Client: The target is a uracil-DNA glycosylase-like domain-containing protein from the Bacteroidota/Chlorobiota group.

Target sequence: MDTKLRLKYGYPLDCNKCDNLNGKPKNISRIDPFHKNGTGLKLLLIGQDPTIFEEPERVNTVLMLKETKGKNGQLRKWLEKELIGTENFDKIEIYATNSVKCQFEKPPTLSNEGPLKFLKPKFEFCKFYLINEIENYKPDIVLTLGETAHKLFSKEIEVMNGKLIGEMKKDFSGNFVKAKIGNVGFYYSPCLHIKTFRVAETYGKQVFDFKKGLNEKLKKPVT

Starting minibinder: GDSELLAHLESILAYFLENADEDDKDDEAFKFNKKEFDKVFKKIMKNGSPELKKLAKAVRKEYF

In silico complex, binder last:
């Protein structure tokens, strides 16, 4: 556990707020947020949750972003080489967290009704950690990864310029909205999950426009 | 609607990426994820938009 990193950005050291809910959360003390130093622009990534089917101890960092090789390194390679590019990855500051911090015994997605209904009650407690992380990190750009993270996060932000419907189909575009939580302002867009992003030829224009819009935001010099 | 179906699809793919050996079709994690994918795929083909149906077919072709 990286206690210094957690305290700096308001990531929880431990938690018991969901103990009385179905599918009790666990392993929060093992799973650190990801942070990479950089100059200037601050990128925040928000995933869904860290639950995996087997061998939960393999997950030690949000989105496994410290892993650079093999199957475990797939999200890091995608982020670095495909989403933002190696030049931007090397230059910018990056913090990554999840909407719900804990692992569950069974993956939330495997319910017949999908992950949103399972995670929403947990997020009613966990969202305050996410708000605290944003207040401490002060991101310039925020991306949610996947529809569930988008639906949960979009309800908690104030949109200052632009419009959010709260659905990936409508909101996944090159048009980043200006939003805030408390006194922290940032540009926001949802992003498709990596495995759908790679095969999203049917969203072809949306993916193209999103990459263009993201690259334009990332190219702005730091003042 | 499409939002719930996409969220479900994405979460299955996240678990498949992190847990299954895609080179071993007898792997327990692969079999489990394929079973859950097939359930969501049927729901998408019945109730999904044209765009989501096309995405689900592409996902099936690539990973399953």
């Amino acid at each position: 556990m990286d206690t210094k990193l957690r305290l700096k950005y308001g990531y929880p050291l431990d938690c018991n707020k969901c103990d009385n809910l179905n599918g009790k959360p666990k392993n929060i003390s093992r799973i650190d947020p990801f942070h990479k130093n950089g100059t200037g622009l601050k990128l925040l990534l928000i995933g869904q949750d860290p639950t995996i089917f087997e061998e939960p101890e393999r997950v030690n960092t949000v989105l496994m972003l410290k892993e650079t090789k093999g199957k475990n390194g797939q999200l890091r390679k995608w982020l670095e080489k495909e989403l933002i590019g190696t030049e931007n990855f090397d230059k910018i500051e990056i913090y990554a967290t999840n909407s719900v911090k804990c692992q569950f015994e069974k993956p939330p997605t495997l319910s017949n009704e999908g992950p949103l209904k399972f995670l929403k009650p947990k997020f009613e407690f966990c969202k305050f950690y996410l708000i605290n992380e944003i207040e401490n990190y002060k991101p310039d750009i925020v991306l949610t990864l996947g529809e569930t993270a988008h639906k949960l996060f979009s309800k908690e932000i104030e949109v200052m310029n632009g419009k959010l419907i709260g659905e990936m189909k409508k909101d996944f575009s090159g048009n980043f909205v200006k939003a805030k939580i408390g006194n922290v302002g940032f540009y926001y867009s949802p992003c498709l999950h990596i495995k759908t992003f790679r095969v999203a030829e049917t969203y072809g224009k949306q993916v193209f426009d999103f990459k263009k819009g993201l690259n334009e935001k990332l190219k702005k010099p730091v003042t | 609607g499409d939002s719930e179906l996409l969220a479900h699809l994405e979460s299955i793919l996240a678990y498949f990426l992190e847990n299954a050996d895609e080179d071993d079709k007898d792997d327990e994690a692969f079999k489990f994820n394929k079973k859950e994918f097939d359930k969501v795929f049927k729901k998408i083909m019945k109730n999904g938009s044209p765009e989501l149906k096309k995405l689900a077919k592409a996902v099936r072709k690539e990973y399953f």

Consultant: Every structure and binding effect we discuss is a computational prediction, not a measurement.

Client: What happens to binding if I introduce S11A/I12E into the binder?

Consultant: Predicted binding decreases. In the starting design, S11 hydrogen-bonds to target Q48, while I12 only grazes target T109. Alanine cannot make that bond, which may matter, but this candidate has no reliable pose to check. We keep the starting design.

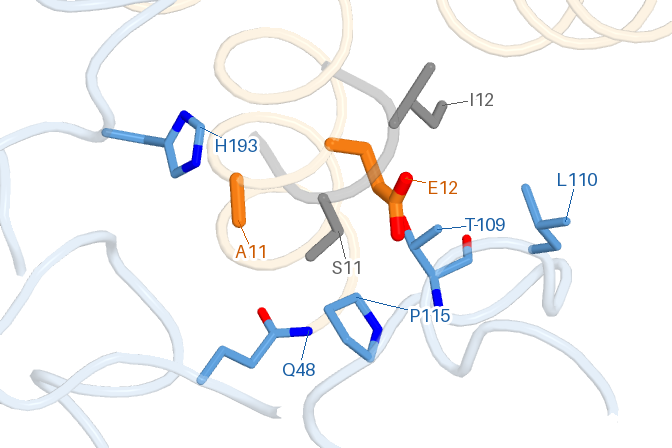
S11A/I12E laid onto the earlier pose near target Q48, T109 and P115, with old side chains gray, new ones orange and target residues blue. Each close-up shows one of several predicted models, with close polar atoms joined by dashes; the discussion ignores those that don't recur across predictions.

Client: Is A7R/K43L worse at binding than the best design so far?

Consultant: Yes, it is predicted to be far worse, with no dependable pose. A7 sits against target E147, and K43 hydrogen-bonds to the backbone of target N112. Arginine may be too long despite its complementary charge, and leucine's side chain cannot donate a hydrogen bond.

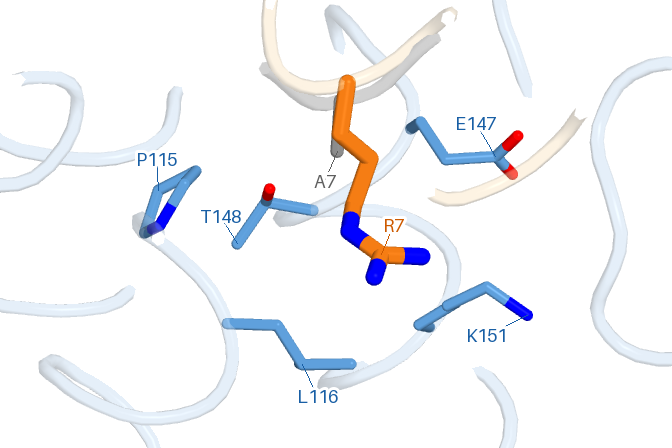
A7R beside target P115, L116 and E147.

Client: Does A7Y/Y63K weaken binding?

Consultant: Yes, severely, in the prediction, and the binder's placement becomes uncertain. Tyrosine may crowd position 7. Meanwhile Y63, which lies against target K195 and hydrogen-bonds to its backbone, becomes a lysine that could repel it.

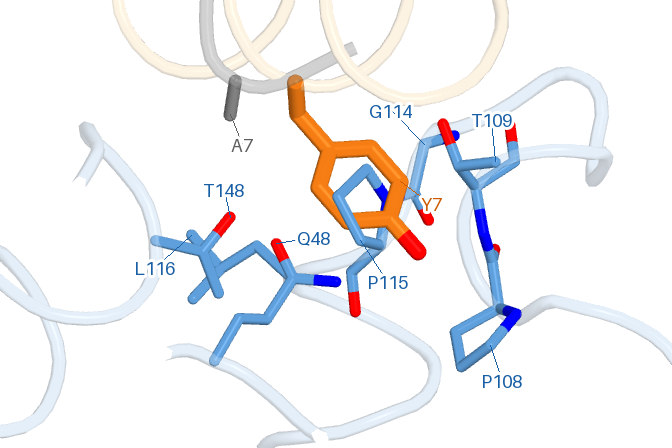
A7Y laid onto the earlier pose near target T109, P115 and L116.

Client: Does F32L/L55G bind more tightly or more loosely?

Consultant: Much more loosely, by prediction, and without a convincing pose. F32 in helix 2 covers target F53 and L110; L55 in helix 3 nestles among target T196, V199, A200 and Y203. Both replacements shrink hydrophobic side chains, and glycine may also loosen the helix.

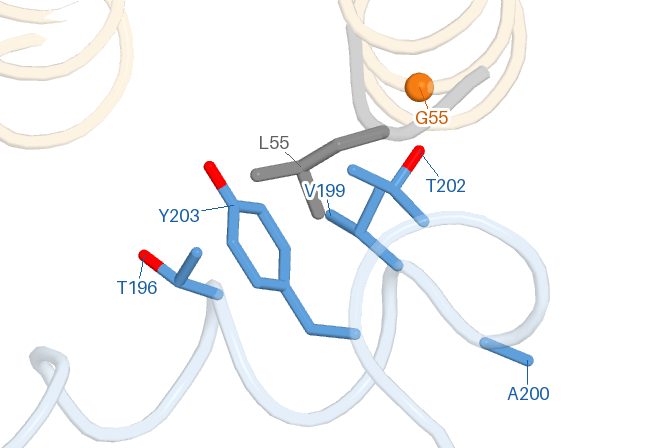
L55G near target T196, V199, A200 and Y203.

Client: Is binding enhanced by S11P/L17V?

Consultant: No, predicted binding is greatly diminished, and no clear pose emerges. Proline removes the hydroxyl that bonds to target Q48 and could kink helix 1. Valine may fall short of target Q74, L75 and K195, which L17 touches.

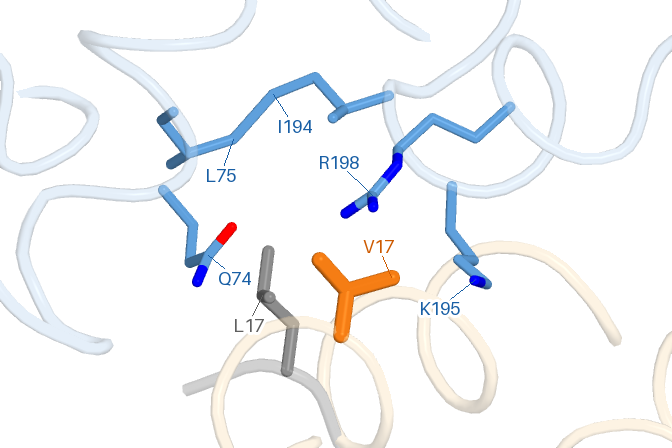
L17V near target Q74, L75 and K195.

Client: Is G1S/S11D going to bind worse?

Consultant: No, about equally, according to the model. Position 1 makes no lasting target contact either way. D11 keeps the hydrogen bond to target Q48 and adds one to the target's T109 backbone, but lies near the like charge of target D49. Binder H8 gains contacts while E10, Y15 and N19 lose some, so the effects may cancel. The starting design remains the best design so far.

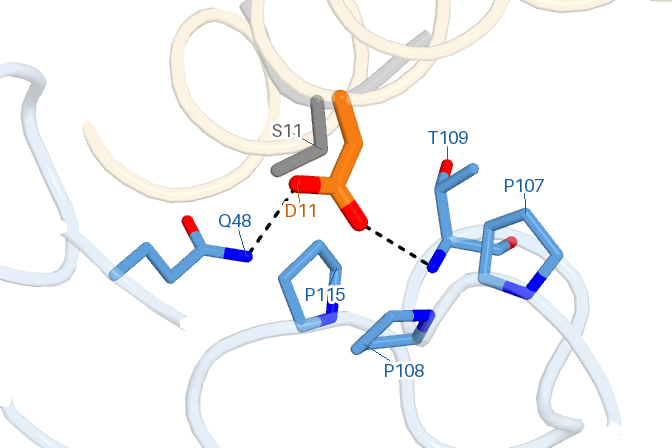
S11D beside target Q48, T109 and P115.

Client: What happens to binding with A7Q/L55R?

Consultant: Predicted binding falls sharply, with no trustworthy pose. Glutamine lengthens the side chain facing target E147, and arginine brings charge to the largely nonpolar patch around target V199 and A200. Either could be responsible.

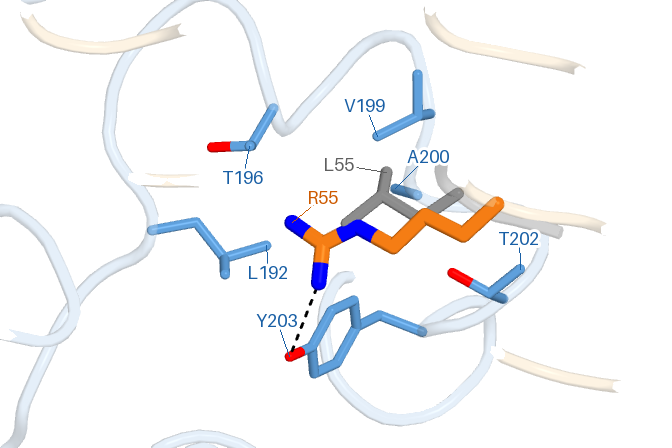
L55R near target V199, A200 and Y203.

Client: Is A7Y/Y15W worse than the best design so far?

Consultant: Yes, far worse in the model, which cannot place it confidently. Y15 fits against target T51, I52 and P107 through T109. Tryptophan might overfill that space, but A7Y also appeared in an earlier losing candidate, so I cannot single out W15.

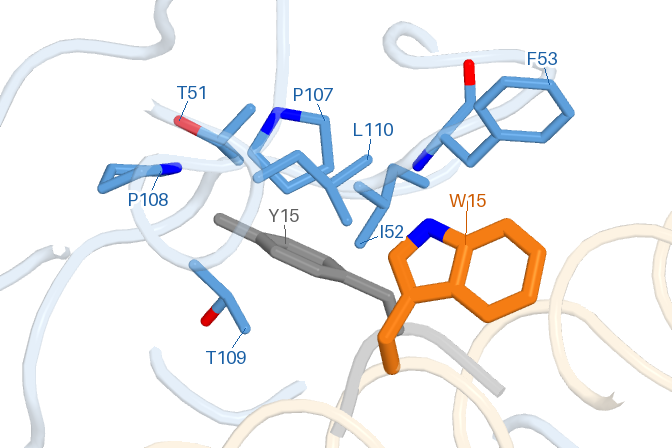
Y15W among target T51, I52, P107, P108 and T109.

Client: Does E10N/N19A weaken binding?

Consultant: Yes, a large loss is predicted, and the pose is unresolved. E10 hydrogen-bonds to the target backbone at E147 and H193, and N19 does so at F53 and E54. Shorter, neutral asparagine may not replace glutamate there, and alanine has no polar side chain to offer.

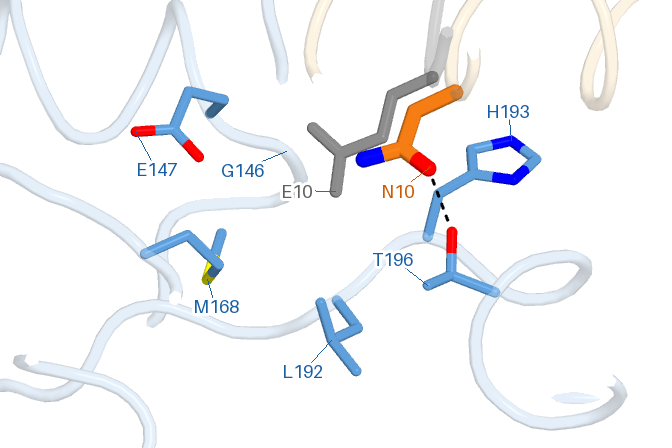
E10N near target G146, E147 and H193.

Client: Will A7L/E18W bind more tightly or more loosely?

Consultant: More loosely, the model suggests, with no firm pose. E18 rests on target I52, and its backbone bonds to target R58. Leucine is another enlargement at position 7, so this says little about tryptophan at 18 alone. We still keep the starting design.

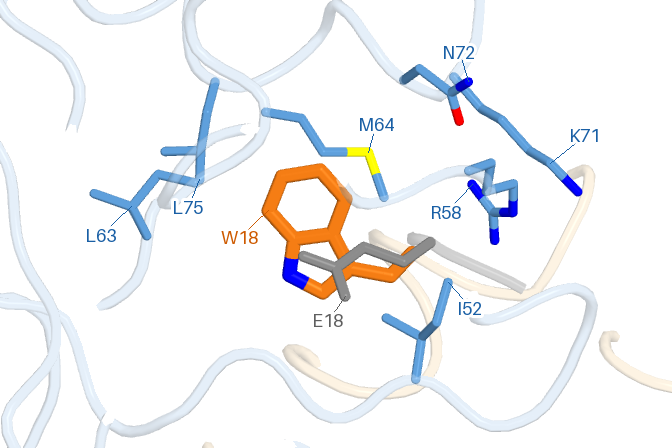
E18W near target I52, R58 and M64.

Client: Is binding enhanced by A14L/E18Y?

Consultant: Yes, predicted binding is enhanced. L14 keeps alanine's contact with target H193 and also reaches target Q48. Y18 retains the backbone bond to target R58 and trades I52 for the target's M64, K71, N72, Q74 and L75. Broader packing plausibly outweighs the loss of binder K43's bond to target N112. Both replacements carry forward in the best design so far.

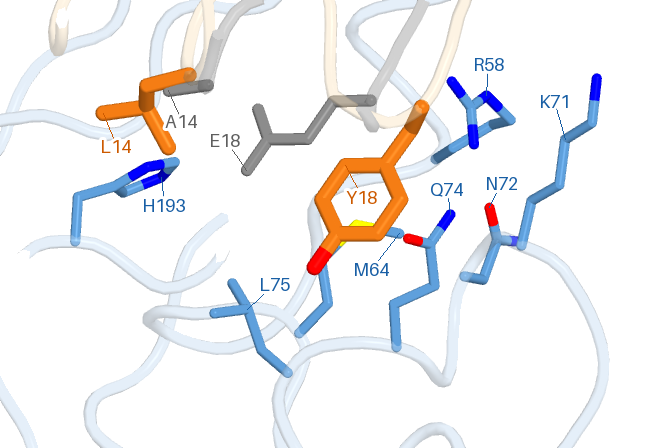
A14L/E18Y with target R58, M64, Q74, L75 and H193.

Client: Is adding F16V/L55T going to make it bind worse?

Consultant: Yes, much worse by prediction, with no credible pose. In the current design, F16 touches target F53, and L55 touches target T196 and Y203. The smaller, beta-branched replacements probably cover less surface and suit helices less well. We leave them out.

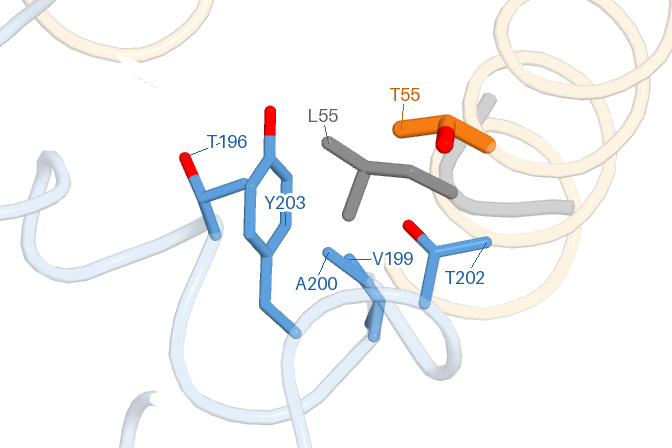
L55T near target T196, V199 and Y203.

Client: What happens to binding if I introduce N33F/E36Q?

Consultant: Predicted binding increases greatly. N33 has no persistent target contact, whereas F33 lies against target F53, an aromatic pairing that could bury exposed nonpolar surface. Q36 only brushes target L110, which E36 contacted more fully. In helix 1, L6 gains target L192, A7 gains target P115, and E10 hydrogen-bonds to target T196. This becomes the best design so far, with both replacements retained.

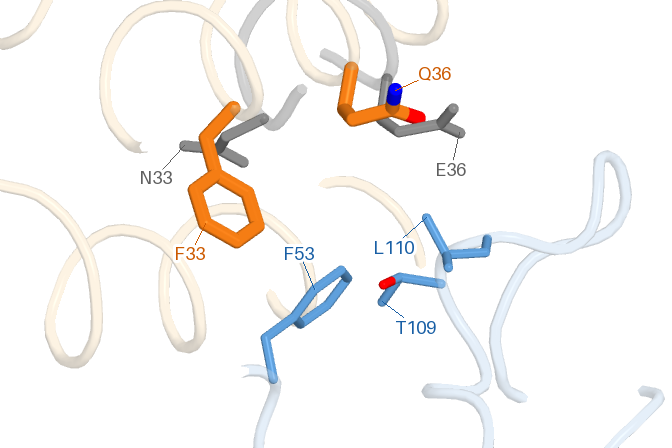
N33F/E36Q beside target F53, T109 and L110.

Client: Is L14A/F33N worse than the best design so far?

Consultant: Yes, it is computed to bind far worse. A14 still touches target H193, but N33 loses target F53, and the contacts just gained by binder L6, A7 and E10 disappear. Y18 and Q36 are still present, so I infer that L14, F33 or both matter. We keep both.

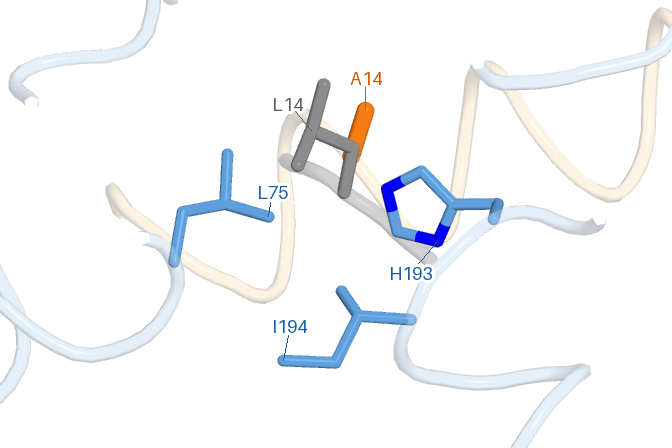
L14A near target L75, H193 and I194.

Client: Does A7R/A58G weaken binding?

Consultant: Yes, a steep drop is predicted, and no settled pose remains. A7 now sits among target P115, L116 and E147, probably leaving little room for arginine. Glycine removes the methyl group that A58 rests on target V199.

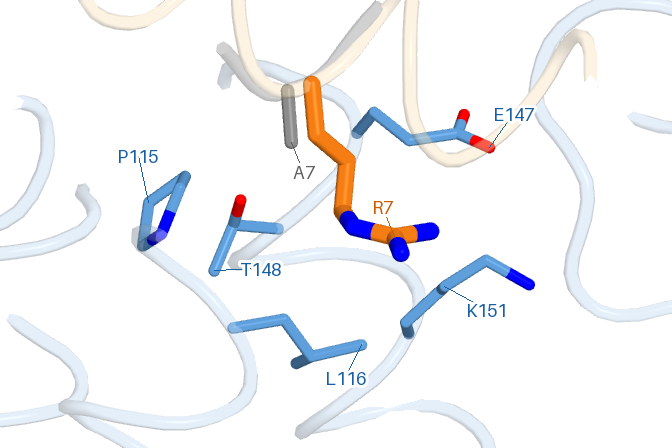
A7R among target P115, L116, E147 and T148.

Client: Does H8F/L13F bind more tightly or more loosely?

Consultant: More loosely, in the prediction. F8 preserves the packing against target T109, G114 and P115 but loses histidine's hydrogen bond to the T109 backbone. F13 touches target K195 just as leucine does. Binder A7, F16 and K43 also lose contacts, so the extra bulk seems to buy nothing.

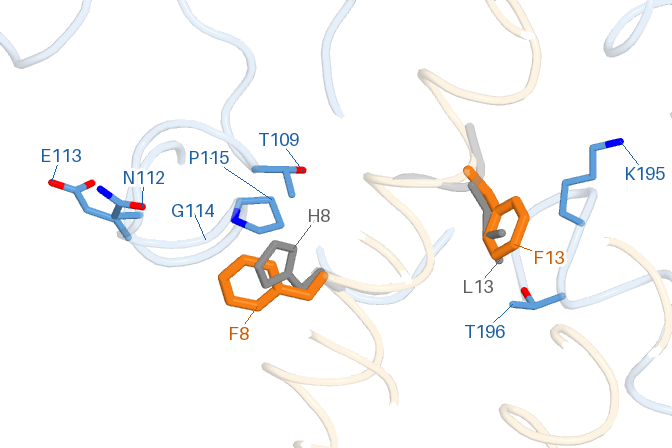
H8F/L13F near target T109, G114, P115 and K195.

Client: Which design is best overall?

Consultant: The one carrying A14L/E18Y/N33F/E36Q. It is predicted to bind far better than the starting design, with a confidently modelled interface.

Final sequence: GDSELLAHLESILLYFLYNADEDDKDDEAFKFFKKQFDKVFKKIMKNGSPELKKLAKAVRKEYF

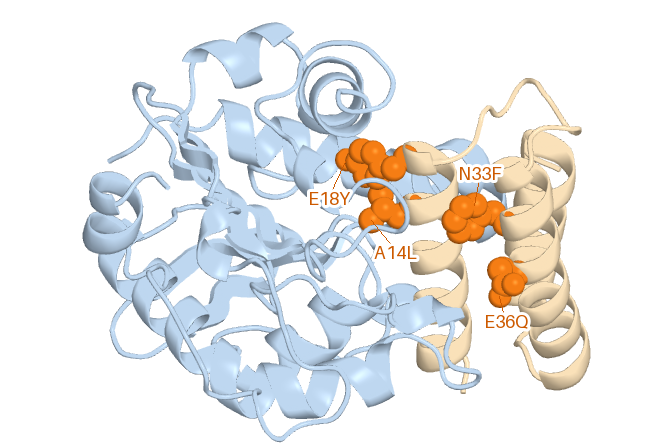
The final complex, with the target pale blue, the binder pale orange and side chains that differ from the start as orange spheres.

Client: What does this target want from a binder?

Consultant: Replacements came in pairs, so individual preferences are inferences. In helix 1, the predictions favor a small residue at 7 and hydrogen-bonding side chains at 8, 10 and 11: histidine toward target T109, glutamate toward the target's E147 and H193 backbone, and serine or aspartate toward target Q48. Further along, they favor leucines at 14 and 17 and tyrosines at 15 and 18, spread across target H193, Q74, I52 and M64, with N19 bonding to the target's E54 backbone.

In helix 2, they favor phenylalanines at 32 and 33 against target F53. In helix 3, they favor L55, A58 and Y63 along the target surface from K195 to Y203.

They argue against enlarging position 7, removing the hydrogen-bonding groups at 8 and 11, shortening E10, or making position 55 small, polar or charged. Added bulk looks most useful where it reaches uncovered target surface, as at binder positions 18 and 33.